Researcher: The target is bacterial glyceraldehyde-3-phosphate dehydrogenase, a glycolytic enzyme, and the binder is a 90-residue miniprotein.

Target segment: MALKLAINGFGRIGRLVFREAMKHDEFEVVAVNDLTDAGQLAHLLKYDSVHGIYDAEVNADEDSFVVNGQRVKVYAEKDPAQLPWAN

Starting binder: SPEDYDNEPLRGIPEATVILRLPDKEYAFKLARRFETRRELKNFARELIPALRELGKALERGVSEDEAVRRFAEEFARIAGGDYEIRQLN

Folding the sequences together gives this model.
Amino acid sequence: MALKLAINGFGRIGRLVFREAMKHDEFEVVAVNDLTDAGQLAHLLKYDSVHGIYDAEVNADEDSFVVNGQRVKVYAEKDPAQLPWAN
Amino acid sequence: SPEDYDNEPLRGIPEATVILRLPDKEYAFKLARRFETRRELKNFARELIPALRELGKALERGVSEDEAVRRFAEEFARIAGGDYEIRQLN
């Protein structure tokens, strides 16, 4: 059974957790929440100046990014308690 | 250098919440601990993933959802080492 995760806050902590979780088929990160748009989040995930280029294919559209074929929904809620969970 | 960057003091209070959706219930595991350096943040992330893997293994072995989450929550508290919040969402 794949554990479904969402990450609130896609700063350096959130991106590290994401990268580590994606190493394992046991997890599926279905959504992230940050006040930055999906394109910018995808860029920060791919080109992290501290950790180097992420060894994964990363693309973005208006409201999601795709990592090695797995789609991740991007929300921009100021209040995490208001997050809609989409699966 | 990456080593110097990892040791620089963090600005602001880092915050991340992991939302765990299980078949019956959802849980929020929120970290509000102040970390002194990026290295401490990286260490937190590296310990968190094995704890999540153990949760998944327990569920696969037939451990009840409540018990598996209880075990993970104990590990999360240890790994957080400070201010944190755990909430059942539904």

Where do they meet?

Modeller: The binder's first strand pairs with a target strand, while its second helix lies against a target helix and nearby loops. All structures and binding changes here are computed, not measured. Each mutant is made from the best design so far, the working design, and its mutations carry forward only if it improves on that.

Researcher: Binder L20 touches target L3, and binder K42 touches target L16. What do L20E and K42S do?

Modeller: Predicted binding is far weaker, with no reliable placement of the binder. A charge beside target L3 may be costly, though shortening K42 could also contribute.

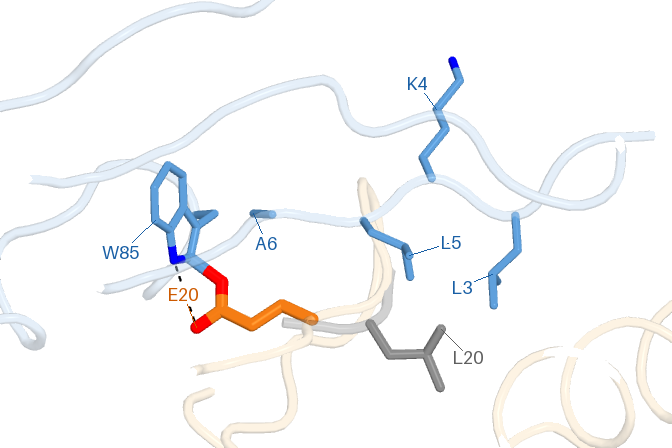
L20E with target L3, K4, L5, A6 and W85, showing the old side chain in gray, the new in orange and target residues in blue. Throughout, dashed lines are the polar contacts of just the one model drawn; the text follows the consensus of the predictions, so the two can differ.

Researcher: And A16P with T17K? A16 rests on target I13, and T17 shares a backbone hydrogen bond with target N8.

Modeller: This mutant scores far below the working design, and its pose is uncertain. Proline lacks an amide hydrogen and may distort the pairing strand, but neither mutation is tested alone.

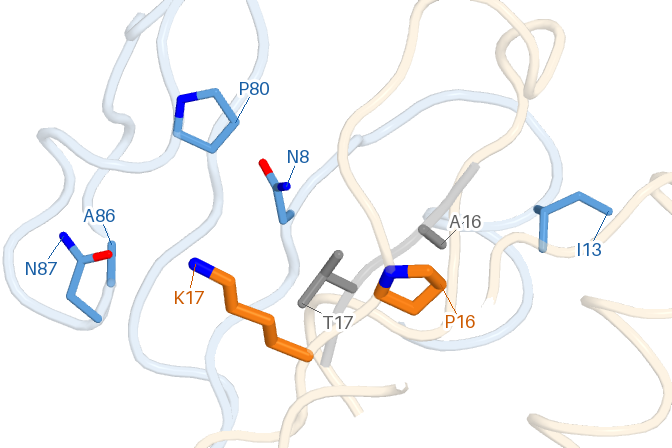
A16P and T17K, with target residues including N8 and I13.

Researcher: What about R21P and L31F? R21 has a backbone hydrogen bond to target K4, while L31 has no steady target contact.

Modeller: Predicted binding is much stronger, so this becomes the working design. P21 gives up that bond but nestles against target K4, L5, W85 and A86, and F31 reaches target I13. Binder Y5 also gains hydrogen bonds to the backbone of target S49 and V50. Either new ring may help by burying nonpolar surface.

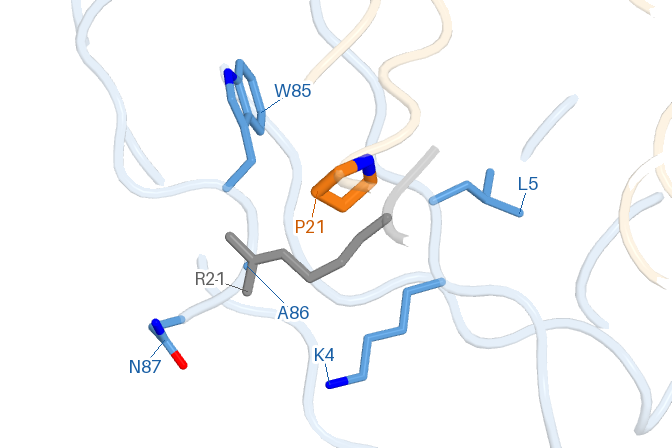
R21P with target K4, L5, W85, A86 and N87.

Researcher: Binder L41 contacts target I13 and L16, and binder R53 hydrogen-bonds to target H24 and forms a salt bridge with target E26. How do L41A and R53E fare?

Modeller: They are computed to be very unfavorable. A41 only grazes its neighbors, and E53 keeps the hydrogen bond but brings negative charge beside target E26. Repulsion or lost packing could be responsible.

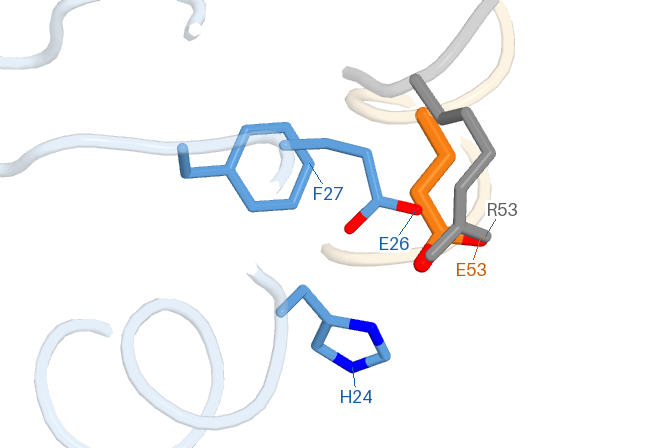
R53E with target H24, E26 and F27.

Researcher: What of R11K and E60I? The R11 backbone hydrogen-bonds to target R12, and E60 brushes target M1.

Modeller: Predicted binding is about the same. Both contacts persist, probably because neither depends much on the side chain.

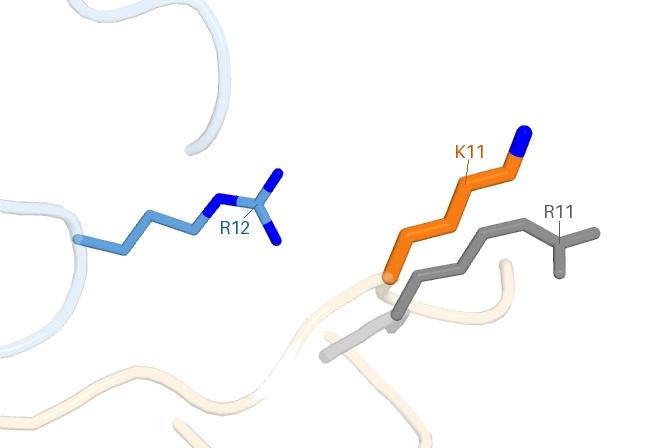
R11K with target R12.

Researcher: Binder P14 lies against target R12 and I13. What does P14Q do?

Modeller: The mutant is expected to be a stronger binder, and the mutation is kept. Q14 retains only target I13, but binder R38, F44 and A45 gain contacts with target H51, I13 and V17 respectively, while a few others fade. Removing proline may let the interface settle differently.

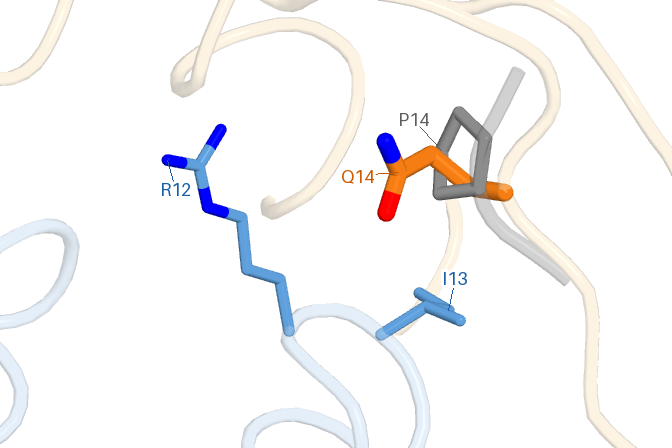
P14Q with target R12 and I13.

Researcher: And E26L with R46D? Binder E26 skims target L83, W85 and A86, while R46 forms a salt bridge with target E20, near target K23.

Modeller: The pair scores about level with the working design. L26 meets target W85, whereas D46 puts a like charge near target E20. A gain and a loss may cancel, or both may matter little.

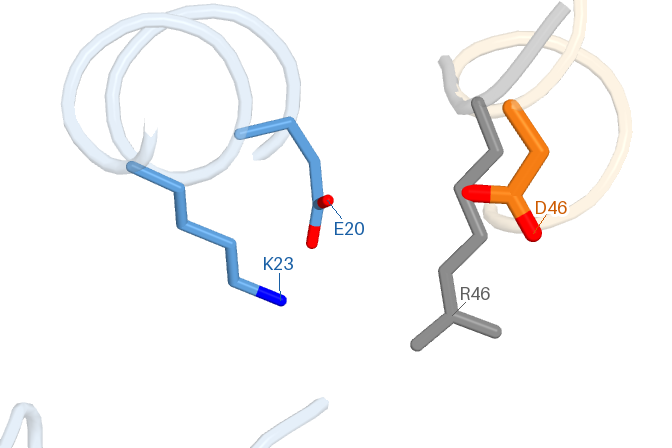
R46D with target E20 and K23.

Researcher: Binder P2, in the first helix, makes no lasting target contact. What about P2N?

Modeller: Predicted binding is essentially unchanged. N2 also stays clear of the target, which likely explains it.

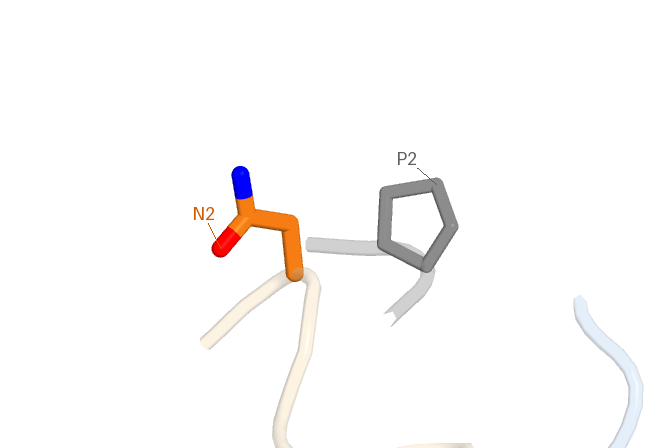
P2N, with the old binder laid onto the new pose and no target residue close enough to draw.

Researcher: How about L41K and K42R? L41 touches target R12, I13 and L16, and K42 also touches that leucine.

Modeller: They are computed to be roughly neutral. K41 lies against target I13 and H51, while R42 hardly reaches target L16. Lysine's hydrocarbon stem may partly stand in for leucine.

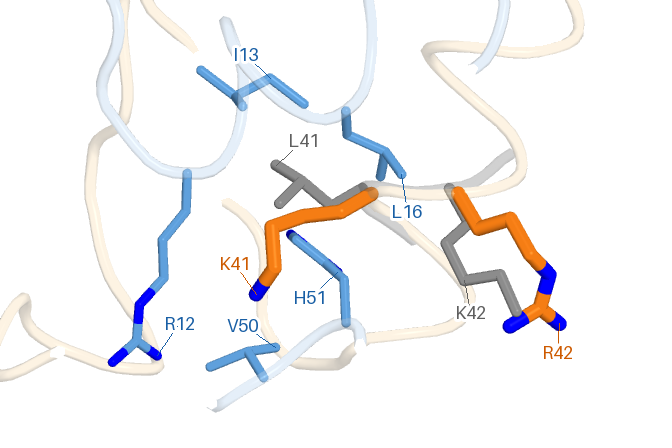
L41K and K42R with target R12, I13, L16, V50 and H51.

Researcher: And L41A with P50E? L41 has those same contacts, and P50, in the second helix, has no steady target partner.

Modeller: This scores above the working design and replaces it. A41 only brushes target I13 and L16, and E50 grazes target H24, but binder F35 gains contact with target I13, and binder R53 with target F27. Removing a proline from the helix plausibly helps, though P50E is not isolated. Since alanine is acceptable here, R53E looks the likelier cause of the earlier drop.

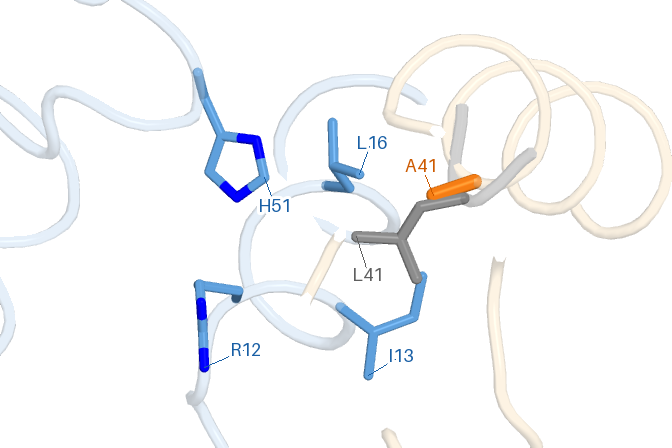
L41A with target R12, I13, L16 and H51.

Researcher: Binder E15 skims target I13, and binder I49 sits against target E20, A21 and F27. What do E15V and I49V give?

Modeller: Predicted binding stays about the same, as do those contacts. Valine seems large enough to cover the patch under position 49.

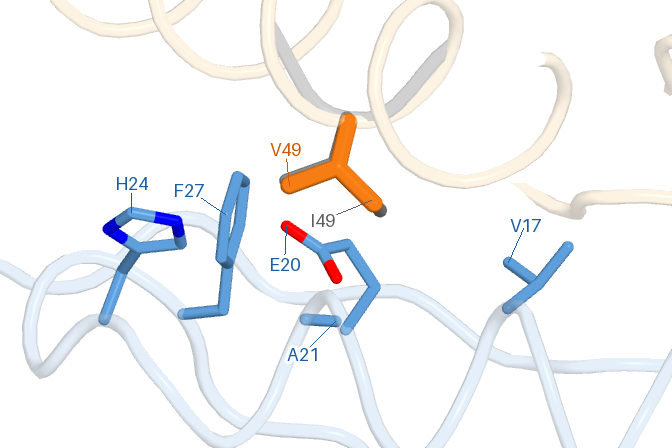
I49V with target V17, E20, A21, H24 and F27.

Researcher: What about V18M and L52N? V18 lightly contacts target A6 and V17, and L52 leans on target F27.

Modeller: This is expected to be a much weaker binder, and its pose changes. M18 grazes target L3, K4, L5 and F27, while N52 meets target L3 and hydrogen-bonds to the backbone of target M1. Extra length at 18 or polarity at 52 may upset the nonpolar fit.

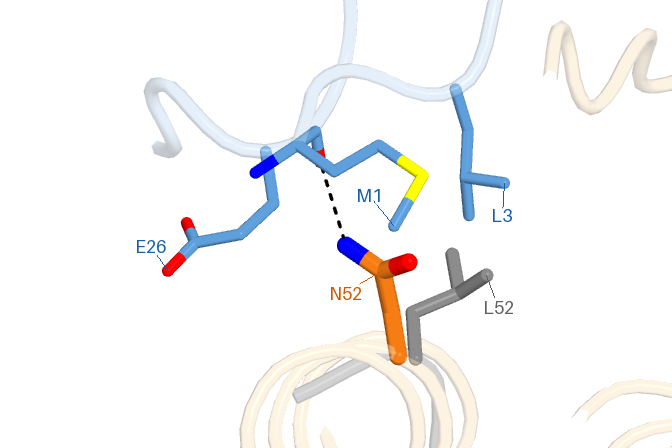
L52N with target M1, L3 and E26, the old binder laid onto the new pose.

Researcher: Binder R38 rests on target V50 and hydrogen-bonds to its backbone. How does R38Y do?

Modeller: It scores about even with the working design. Tyrosine still covers target V50 and hydrogen-bonds to target R12 instead, apparently a fair exchange.

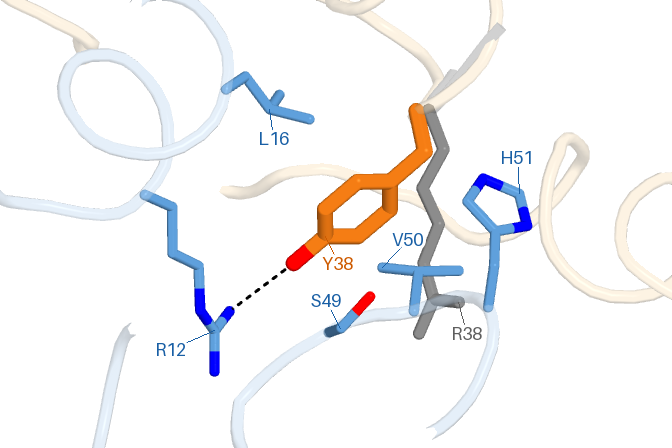
R38Y with target R12, L16, S49, V50 and H51.

Researcher: And A16H with R53H? A16 just reaches target N8, G9, I13 and G14. R53 contacts target H24 and F27 and pairs with target E26.

Modeller: Predicted binding is weaker. H16 presses on target G9 and I13 and hydrogen-bonds to the backbone of target G14, while H53 has only a hydrogen bond to target E26. Crowding at 16 or lost packing at 53 may outweigh the new contacts.

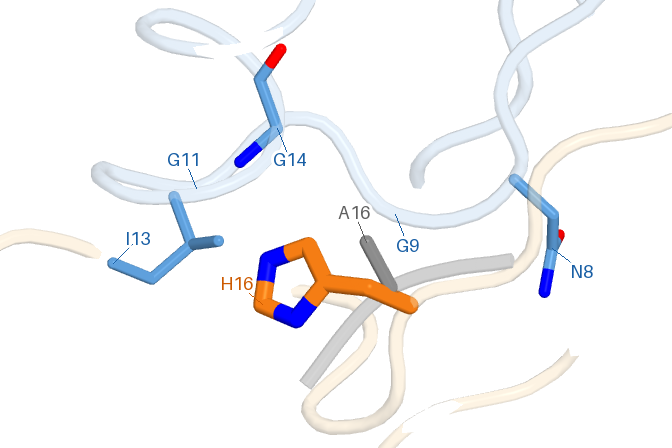
A16H with target N8, G9, G11, I13 and G14.

Researcher: What of Q14P and I19Y? Q14 touches target I13. I19 pairs with the backbone of target A6 and contacts both it and target W85.

Modeller: They are computed to be unfavorable. P14 still touches target I13, and Y19 keeps the old contacts and adds target N8, so the contacts explain little. Undoing the favorable P14Q may be enough to account for it.

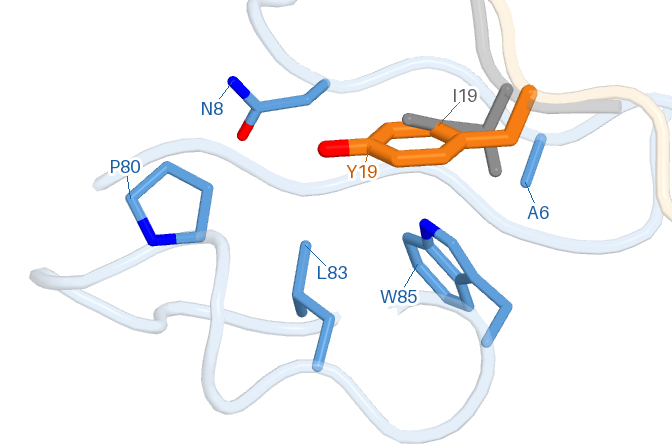
I19Y with target A6, N8, P80, L83 and W85.

Researcher: What does R53A do alone, given arginine's contacts with target H24, E26 and F27?

Modeller: Predicted binding is about unchanged. A53 keeps only target F27, suggesting that the salt bridge is dispensable, even if a negative charge here may be harmful.

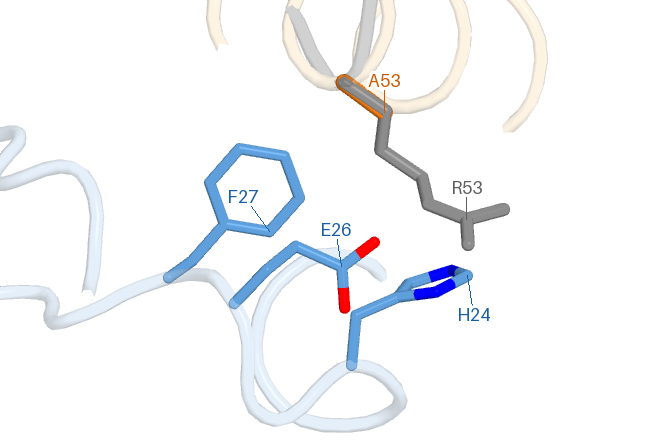
R53A with target H24, E26 and F27.

Researcher: And T17S with R38F? T17 pairs with target N8, and R38 holds target V50 through packing and a hydrogen bond.

Modeller: The mutant scores about the same as the working design. S17 preserves the backbone pairing, and F38 covers target V50 without the hydrogen bond, so packing there seems sufficient.

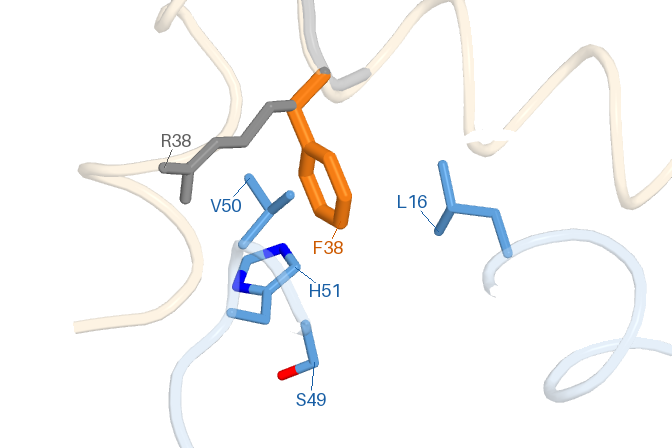
R38F with target L16, S49, V50 and H51.

Researcher: How about I19Q and I49R? I19 lies against target A6 and W85, and I49 against target E20, A21 and F27.

Modeller: Predicted binding is far weaker, and no dependable pose emerges. Both mutations put polar groups at largely nonpolar contacts, a likely cost that cannot be divided between them.

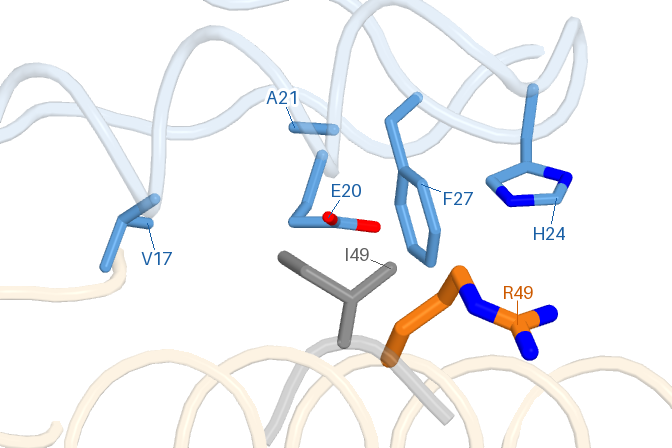
I49R with target V17, E20, A21, H24 and F27.

Researcher: And E15D with R53A? E15 brushes target I13, and R53 engages target H24, E26 and F27.

Modeller: They are computed to be about neutral. D15 still only skims target I13, and A53 again retains target F27, which may be all that position needs.

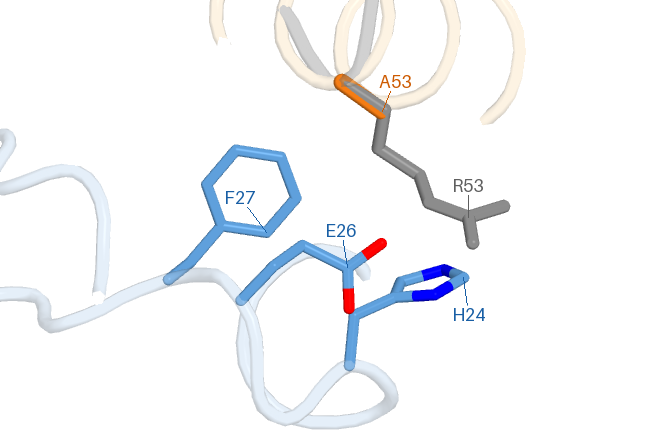
R53A, made alongside E15D, with target H24, E26 and F27.

Researcher: Which design ranks highest overall?

Modeller: The one carrying P14Q, R21P, L31F, L41A and P50E. It scores far above the start, and its interface is confidently predicted.

Its sequence: SPEDYDNEPLRGIQEATVILPLPDKEYAFKFARRFETRREAKNFARELIEALRELGKALERGVSEDEAVRRFAEEFARIAGGDYEIRQLN

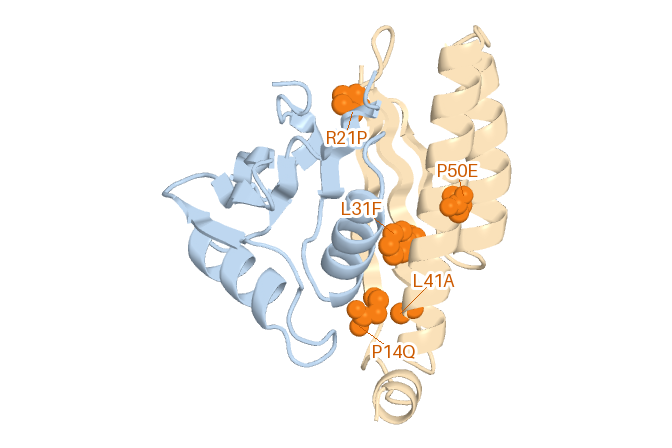
The final complex, with the target pale blue, the binder pale orange and side chains that differ from the start as orange spheres.

Researcher: What does this target want from a binder?

Modeller: The predictions favor a paired strand flanked by nonpolar packing. Binder positions 17 and 19 hydrogen-bond to the backbone of target N8 and A6, with threonine or serine serving at 17. Binder I19 covers target W85, and binder P21 meets target K4 and A86. Binder Q14, F31, F35 and F44 surround target I13.

Along the second helix, they favor hydrophobic side chains: L48 on target V17, isoleucine or valine at 49 and leucine at 52 on target F27, and L55 on target L3. Position 38 accepts arginine or an aromatic ring against target V50, while 41 and 53 can be alanine.

The cautions come mostly from paired mutations, so they are inferences. Avoid polar or charged replacements at binder 19, 20, 49 and 52, extra bulk at 16 and 18, proline at 14, 16 and 50, and a negative charge facing target E26.